A nanobody against a copper-translocating P-type ATPase

A histidine stands between two closely spaced cysteines, near the start of a helix, in the copper-translocating P-type ATPase of Rikenellaceae. That helix, with a neighbouring strand and loop, formed most of the site for the nanobody described here. All structures were modelled, so every effect on binding is a prediction, not a measurement.

Target sequence: MSKVVYNVKGMMCGHCVMHVQKALETLPGVKANVTLEPAQAEIEFSDKIYDRQELQAVISDKAGNYVLED

Starting nanobody, numbered sequentially along the chain: QVQLVESGGGLAKPGGSLRLSCVATGTIGEILGMGWYRQAPGKDRELVAEILSNGQIRYADSVKGRFTISRDDAKNAVYLQMSDLKSEDTAVYYCNILIDESEDGGFELHTYWGQGTRVTVSS

A model of the two together, with the target as the first chain:
Amino acid sequence: MSKVVYNVKGMMCGHCVMHVQKALETLPGVKANVTLEPAQAEIEFSDKIYDRQELQAVISDKAGNYVLED
Amino acid sequence: QVQLVESGGGLAKPGGSLRLSCVATGTIGEILGMGWYRQAPGKDRELVAEILSNGQIRYADSVKGRFTISRDDAKNAVYLQMSDLKSEDTAVYYCNILIDESEDGGFELHTYWGQGTRVTVSS
């Protein structure tokens, strides 16, 4: 299993956290643990490994103006 | 379809305690988060405490160490234990619940609010 952690900009509340988490988890084989303090997404891949641009696209499409950073 | 009923508000003296309860009824999907907000006269509604399904709990700085949020999943309920009450805690307290109502493997997030319960702290 592969795991990556990104910082996440733009999250202001717990609803934002859940939006980002649910959006990421629409991708097959993805589990995410998104937190506000620290503002991060810990992402685990059980199948395809998605790069940052692919993950960002899902967030932008389904959750909002939240930005993944290394 | 989802109704939230707050209770437990009332009058307290400084240093006193109150326990707020909020029970969700109706057709309830997956609960992703539960929280308490408050609105004092002439002020905007502000977060007091929230608890997320991933285990994260967050408190406003003004209530840390004095208030405790908890949940009872069997009853679809959220509680706010308020201790060491101060006049600044006077407000109408609202619960809210974030629910995923999707049946199709996507997500459909909805926030529901209660009607509010008044808390008054006065000497």

Each candidate was compared with the baseline, the best design up to that point.

1. L98Q/L109W, both in CDR3, lowered predicted affinity. L98 had rested against target H15 and M18, and L109 against target H19. The candidate could not be placed reliably, but a polar amide and a bulky indole may have fitted this helix face less well than two leucines.

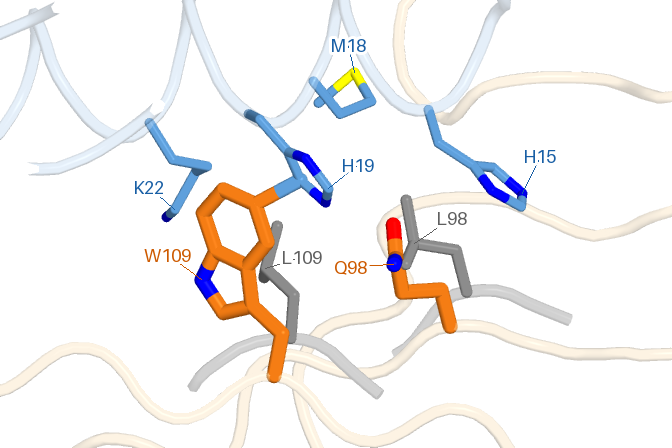
L98Q/L109W beside target H15, M18, H19 and K22, with old side chains gray, new ones orange and target residues blue. Only one of the repeated predictions is pictured each time, with dashes for its possible hydrogen bonds; the description keeps to bonds found in a majority of the models.

2. Q56Y/D100W was predicted to impair binding. Q56 in CDR2 had hydrogen-bonded to the target backbone at V34 and L36, while D100 in CDR3 had formed a salt bridge with target K22. No dependable pose emerged, though the aromatic replacements plausibly gave up these polar links.

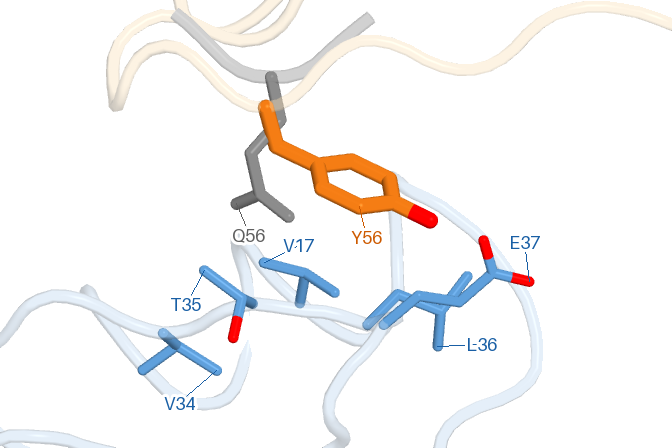
Q56Y beside target V34, T35 and L36.

3. R58W/L98I left predicted binding about the same and was not kept. R58 in CDR2 had leaned on target L36, and L98 on the helix. Both replacements could in principle preserve nonpolar contact, but the pose was too uncertain to tell.

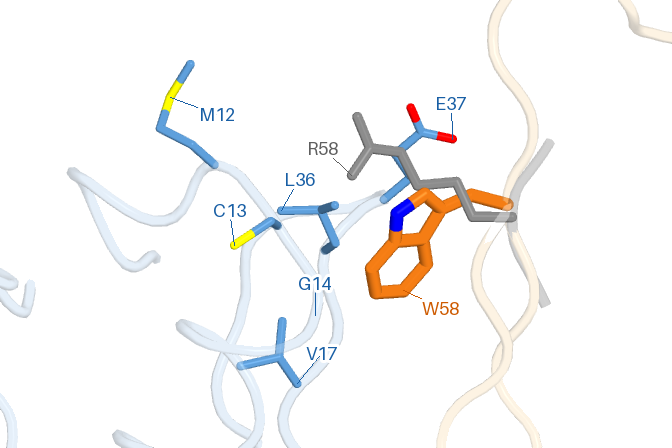
R58W near target C13, G14, L36 and E37.

4. With N54L/D100E/L109T, predicted binding was weaker. N54 in CDR2 had hydrogen-bonded to target Q21 and the V34 backbone, which a leucine side chain cannot do. The other changes lengthened the acid facing target K22 and shrank the side chain on target H19. Without a trustworthy pose, the cause remained open.

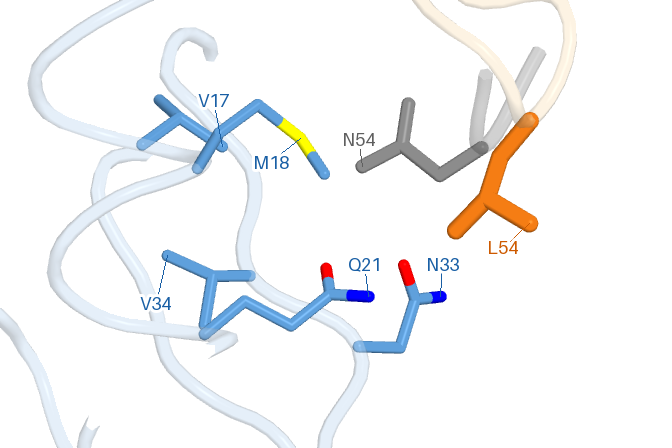
N54L, laid onto the earlier pose, near target Q21, N33 and V34.

5. G33L/E50Q brought a large predicted gain and became the baseline. In CDR1, G33 had made no steady contact, whereas L33 lay against target G14 and H15. In CDR2, Q50 kept the glutamate's hydrogen bond to the target G14 backbone. Target H15 exchanged binder T111 for N96 as its hydrogen-bond partner, and binder D100 and L109 settled against target K22. Filling an empty space and removing a nearby charge could both have contributed.

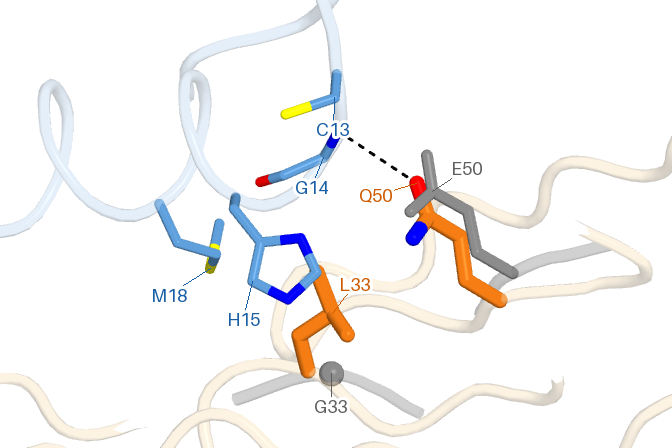
G33L/E50Q beside target C13, G14, H15 and M18.

6. L52Q/D100I made predicted affinity much lower. L52 in CDR2 had covered target G14, V17 and M18, and D100 had paired with target K22. The modelling gave no reliable arrangement, but both changes looked mismatched: a polar group for a nonpolar patch, and a hydrocarbon for a charge.

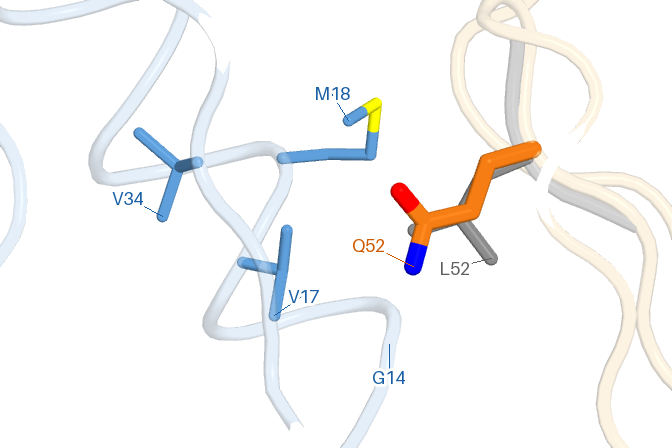
L52Q, laid onto the earlier pose, near target G14, V17 and M18.

7. Q50D/T111A was expected to hurt binding badly. The shorter D50 lost the hydrogen bond to the target G14 backbone, while position 111 in CDR3 only grazed target H15 before and after. Binder R58 gained contact with target C13. Lost reach at position 50 was the likelier explanation, although it was not tested alone.

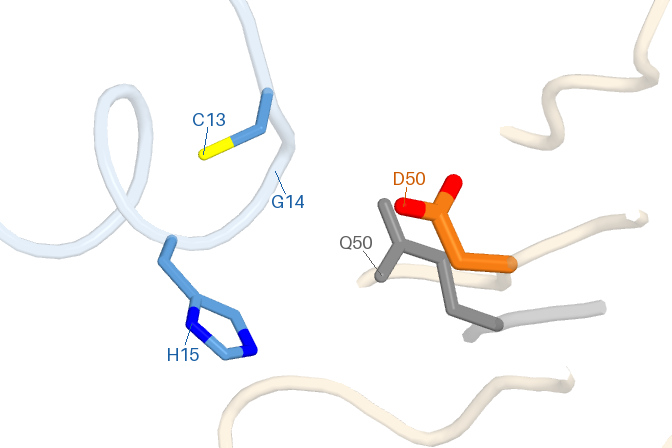
Q50D beside target C13, G14 and H15.

8. S53Y/Q56S, both in CDR2, produced a large predicted loss. S53 had scarcely met target M18, whereas Q56 had lain along target T35 and bonded to the backbone on either side. No pose was secure. Serine may have been too short for those bonds, or tyrosine too large for its space.

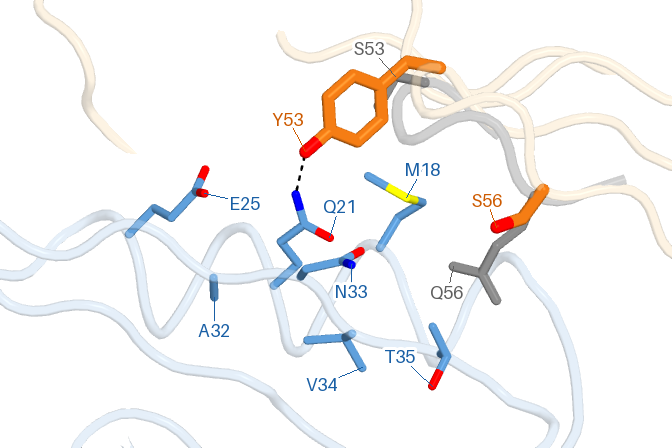
S53Y/Q56S near target M18, Q21, V34 and T35.

9. G29H/F107Y made little difference to predicted affinity and was set aside. Position 29 in CDR1 had no steady contact in either form. In CDR3, Y107 kept the phenylalanine's seat on target H19, K22, A23, T26 and K62, adding hydrogen bonds to H19 and the K62 backbone. Those bonds perhaps only repaid the cost of taking the hydroxyl out of water.

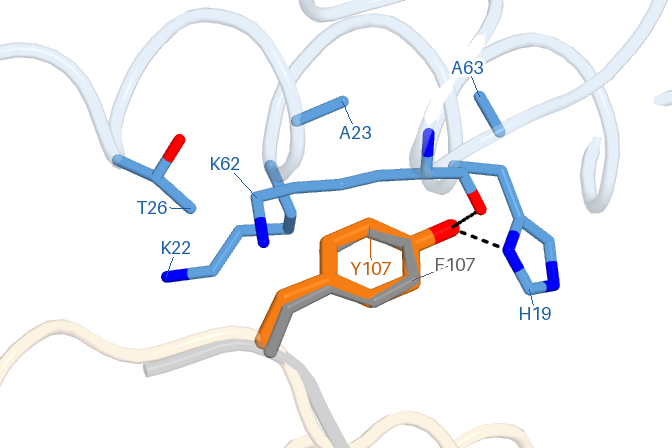
F107Y among target H19, K22, A23, T26 and K62.

10. For F107Y/T111D, predicted binding was essentially unchanged, and the baseline stood. Y107 hydrogen-bonded to target H19 and D111 to target H15, while binder N54 lost its bond to target Q21. The gains and the loss may have offset one another.

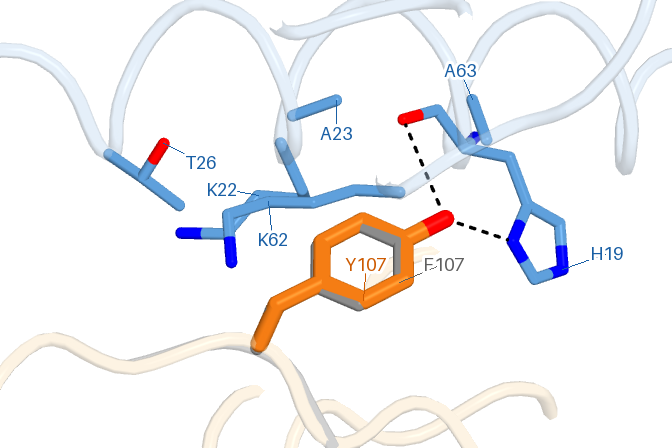
F107Y with target H19, K22, T26 and K62.

11. Q50E/R58N was predicted to be neutral and was not adopted. E50 held the same bond to the target G14 backbone, and the shorter N58 only brushed target G14 and L36. Tolerance of the returning glutamate hinted that L33 had mattered more than Q50 in candidate 5.

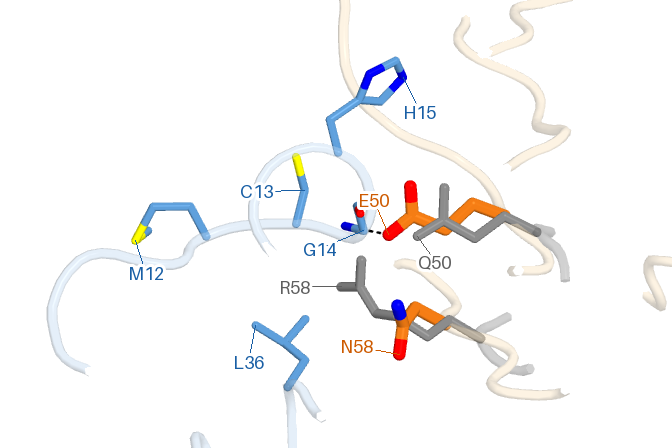
Q50E/R58N near target G14, H15 and L36.

12. I28T/F107Y left predicted affinity level, so neither change was retained. Position 28 in CDR1 made no lasting contact. Y107 again bonded to target H19, and binder framework residue Y37 met target H15, as it also had in candidate 9, without evident benefit.

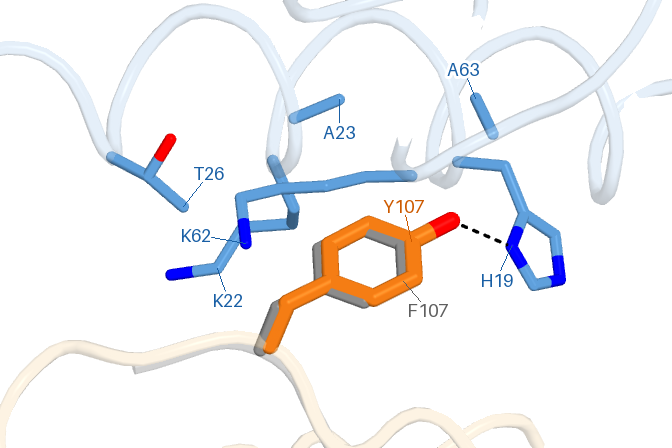
F107Y beside target H19, A23, T26 and K62.

13. S53A/L98V was predicted to impair binding severely. S53 had been marginal at target M18, but L98 had sat centrally against target H15, M18 and H19. Valine may have fallen short of that surface, though no convincing pose was found and a role for S53 could not be excluded.

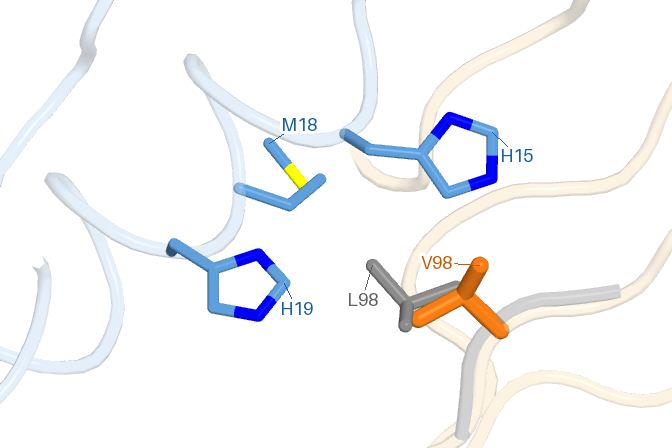
L98V, laid onto the earlier pose, near target H15, M18 and H19.

14. With L32M/L109Y, predicted binding was far weaker. L32 in CDR1 had touched target M18 and K22, and L109 target H19 and K22. The new geometry was unresolved, but compact leucines may have suited the space around the lysine better than longer or bulkier groups.

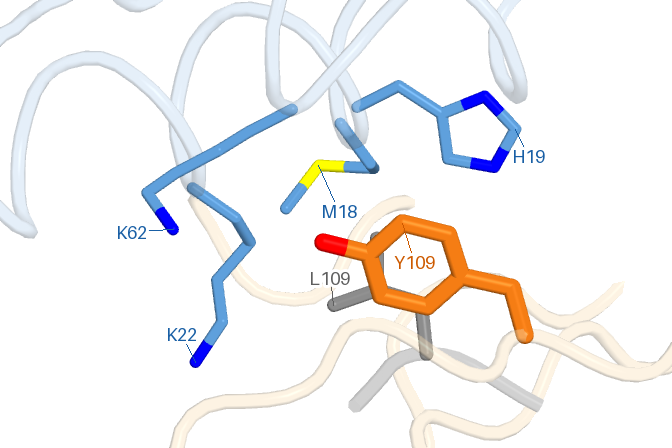
L109Y near target M18, H19, K22 and K62.

15. Q56N/L98D/F107G gave a steep predicted loss. The changes shortened the amide that had reached the target backbone, put a charge where leucine had met the helix, and removed the ring spanning target H19 to K62. Any of these could have been costly, and no credible pose distinguished them.

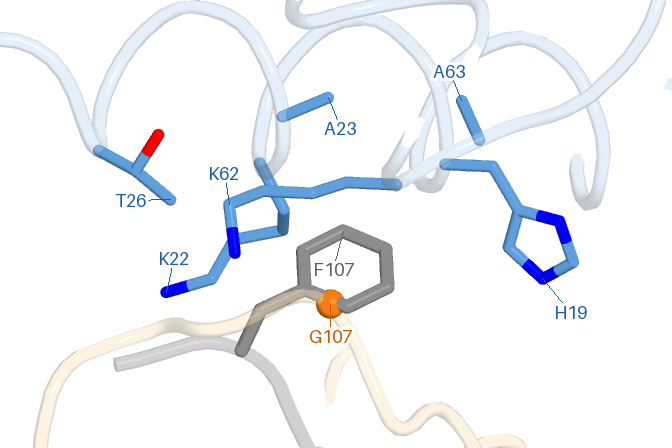
F107G beside target H19, K22, A23, T26 and K62.

16. I28T/R58N/E108D raised predicted affinity and was carried forward. Neither position 28 nor position 108 in CDR3 held a steady contact, and N58 touched target L36 more lightly than arginine had. Binder Y37 came against target H15, while binder N54 lost a hydrogen bond to target N33. These contacts did not explain the gain.

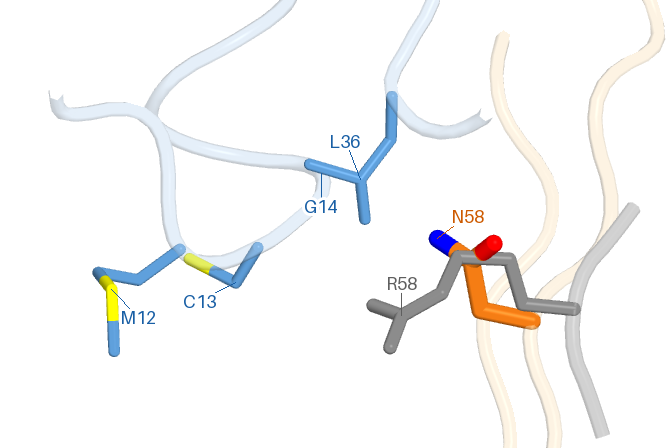
R58N near target M12, C13, G14 and L36.

17. S53R/L98I/D100S was expected to hurt binding greatly. The nanobody took a different pose, with its R53 in a salt bridge to target D61 and its I98 against target Q53, E54 and A57. S100 had no steady partner. Losing the salt bridge to target K22 may have helped unseat the original arrangement.

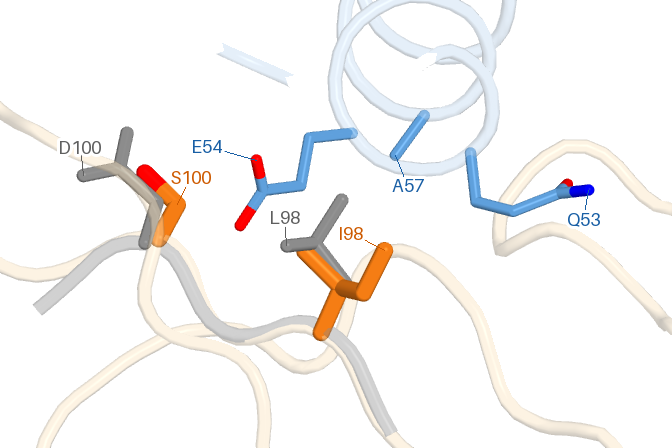
L98I/D100S near target Q53, E54 and A57, with the old binder laid onto the new pose.

18. L52M/T111D was predicted to improve binding and became the baseline. M52 covered target G14, V17 and M18 as leucine had, and D111 turned a glancing contact with target H15 into a hydrogen bond. Binder Q50 also bonded to H15, L33 reached target M18, and N54 regained target N33. Flexible methionine may have let the interface settle. T111D had been neutral in candidate 10, but in different company, so neither change could be credited alone.

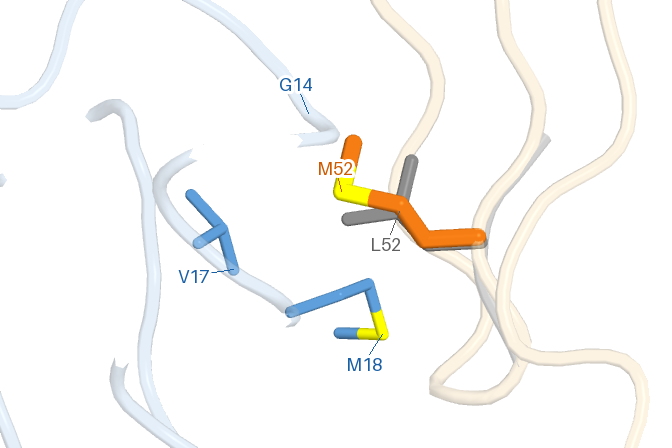
L52M beside target G14, V17 and M18.

Candidate 18 was the best design, carrying I28T/G33L/E50Q/L52M/R58N/E108D/T111D. Its predicted binding was far stronger than that of the starting nanobody, and its interface was modelled with moderate confidence.

Final sequence: QVQLVESGGGLAKPGGSLRLSCVATGTTGEILLMGWYRQAPGKDRELVAQIMSNGQINYADSVKGRFTISRDDAKNAVYLQMSDLKSEDTAVYYCNILIDESEDGGFDLHDYWGQGTRVTVSS

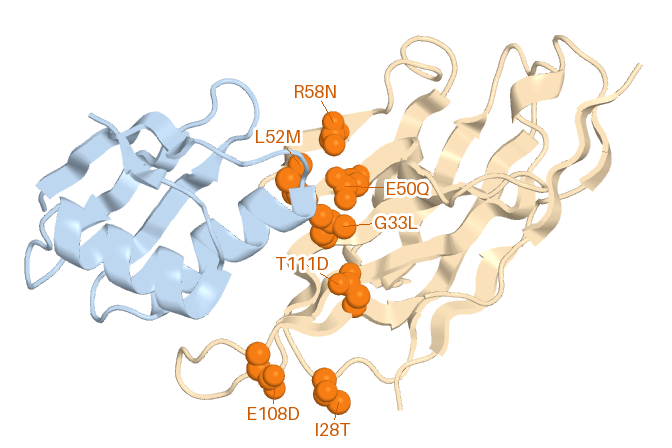
The final complex, with the target pale blue, the binder pale orange and side chains that differ from the start as orange spheres.

The predictions favored a nonpolar cover over the target helix from G14 to T26: leucines at binder positions 32, 33, 98 and 109, methionine or leucine at 52, and an aromatic ring at 107, where tyrosine offered no evident advantage. Around this cover, they favored polar groups with enough reach. Glutamine or glutamate at 50 met the target G14 backbone, N54 and Q56 held the target stretch from N33 to L36, and Q50, N96 and D111 bonded to target H15. Binder E30 and D100 answered the charge of target K22.

Because changes always came in combination, what to avoid was a matter of inference. The predictions disfavored candidates that shortened binder positions 50, 56 or 98, made 52 or 98 polar, put a large aromatic at 109, or gave up the aspartate at 100.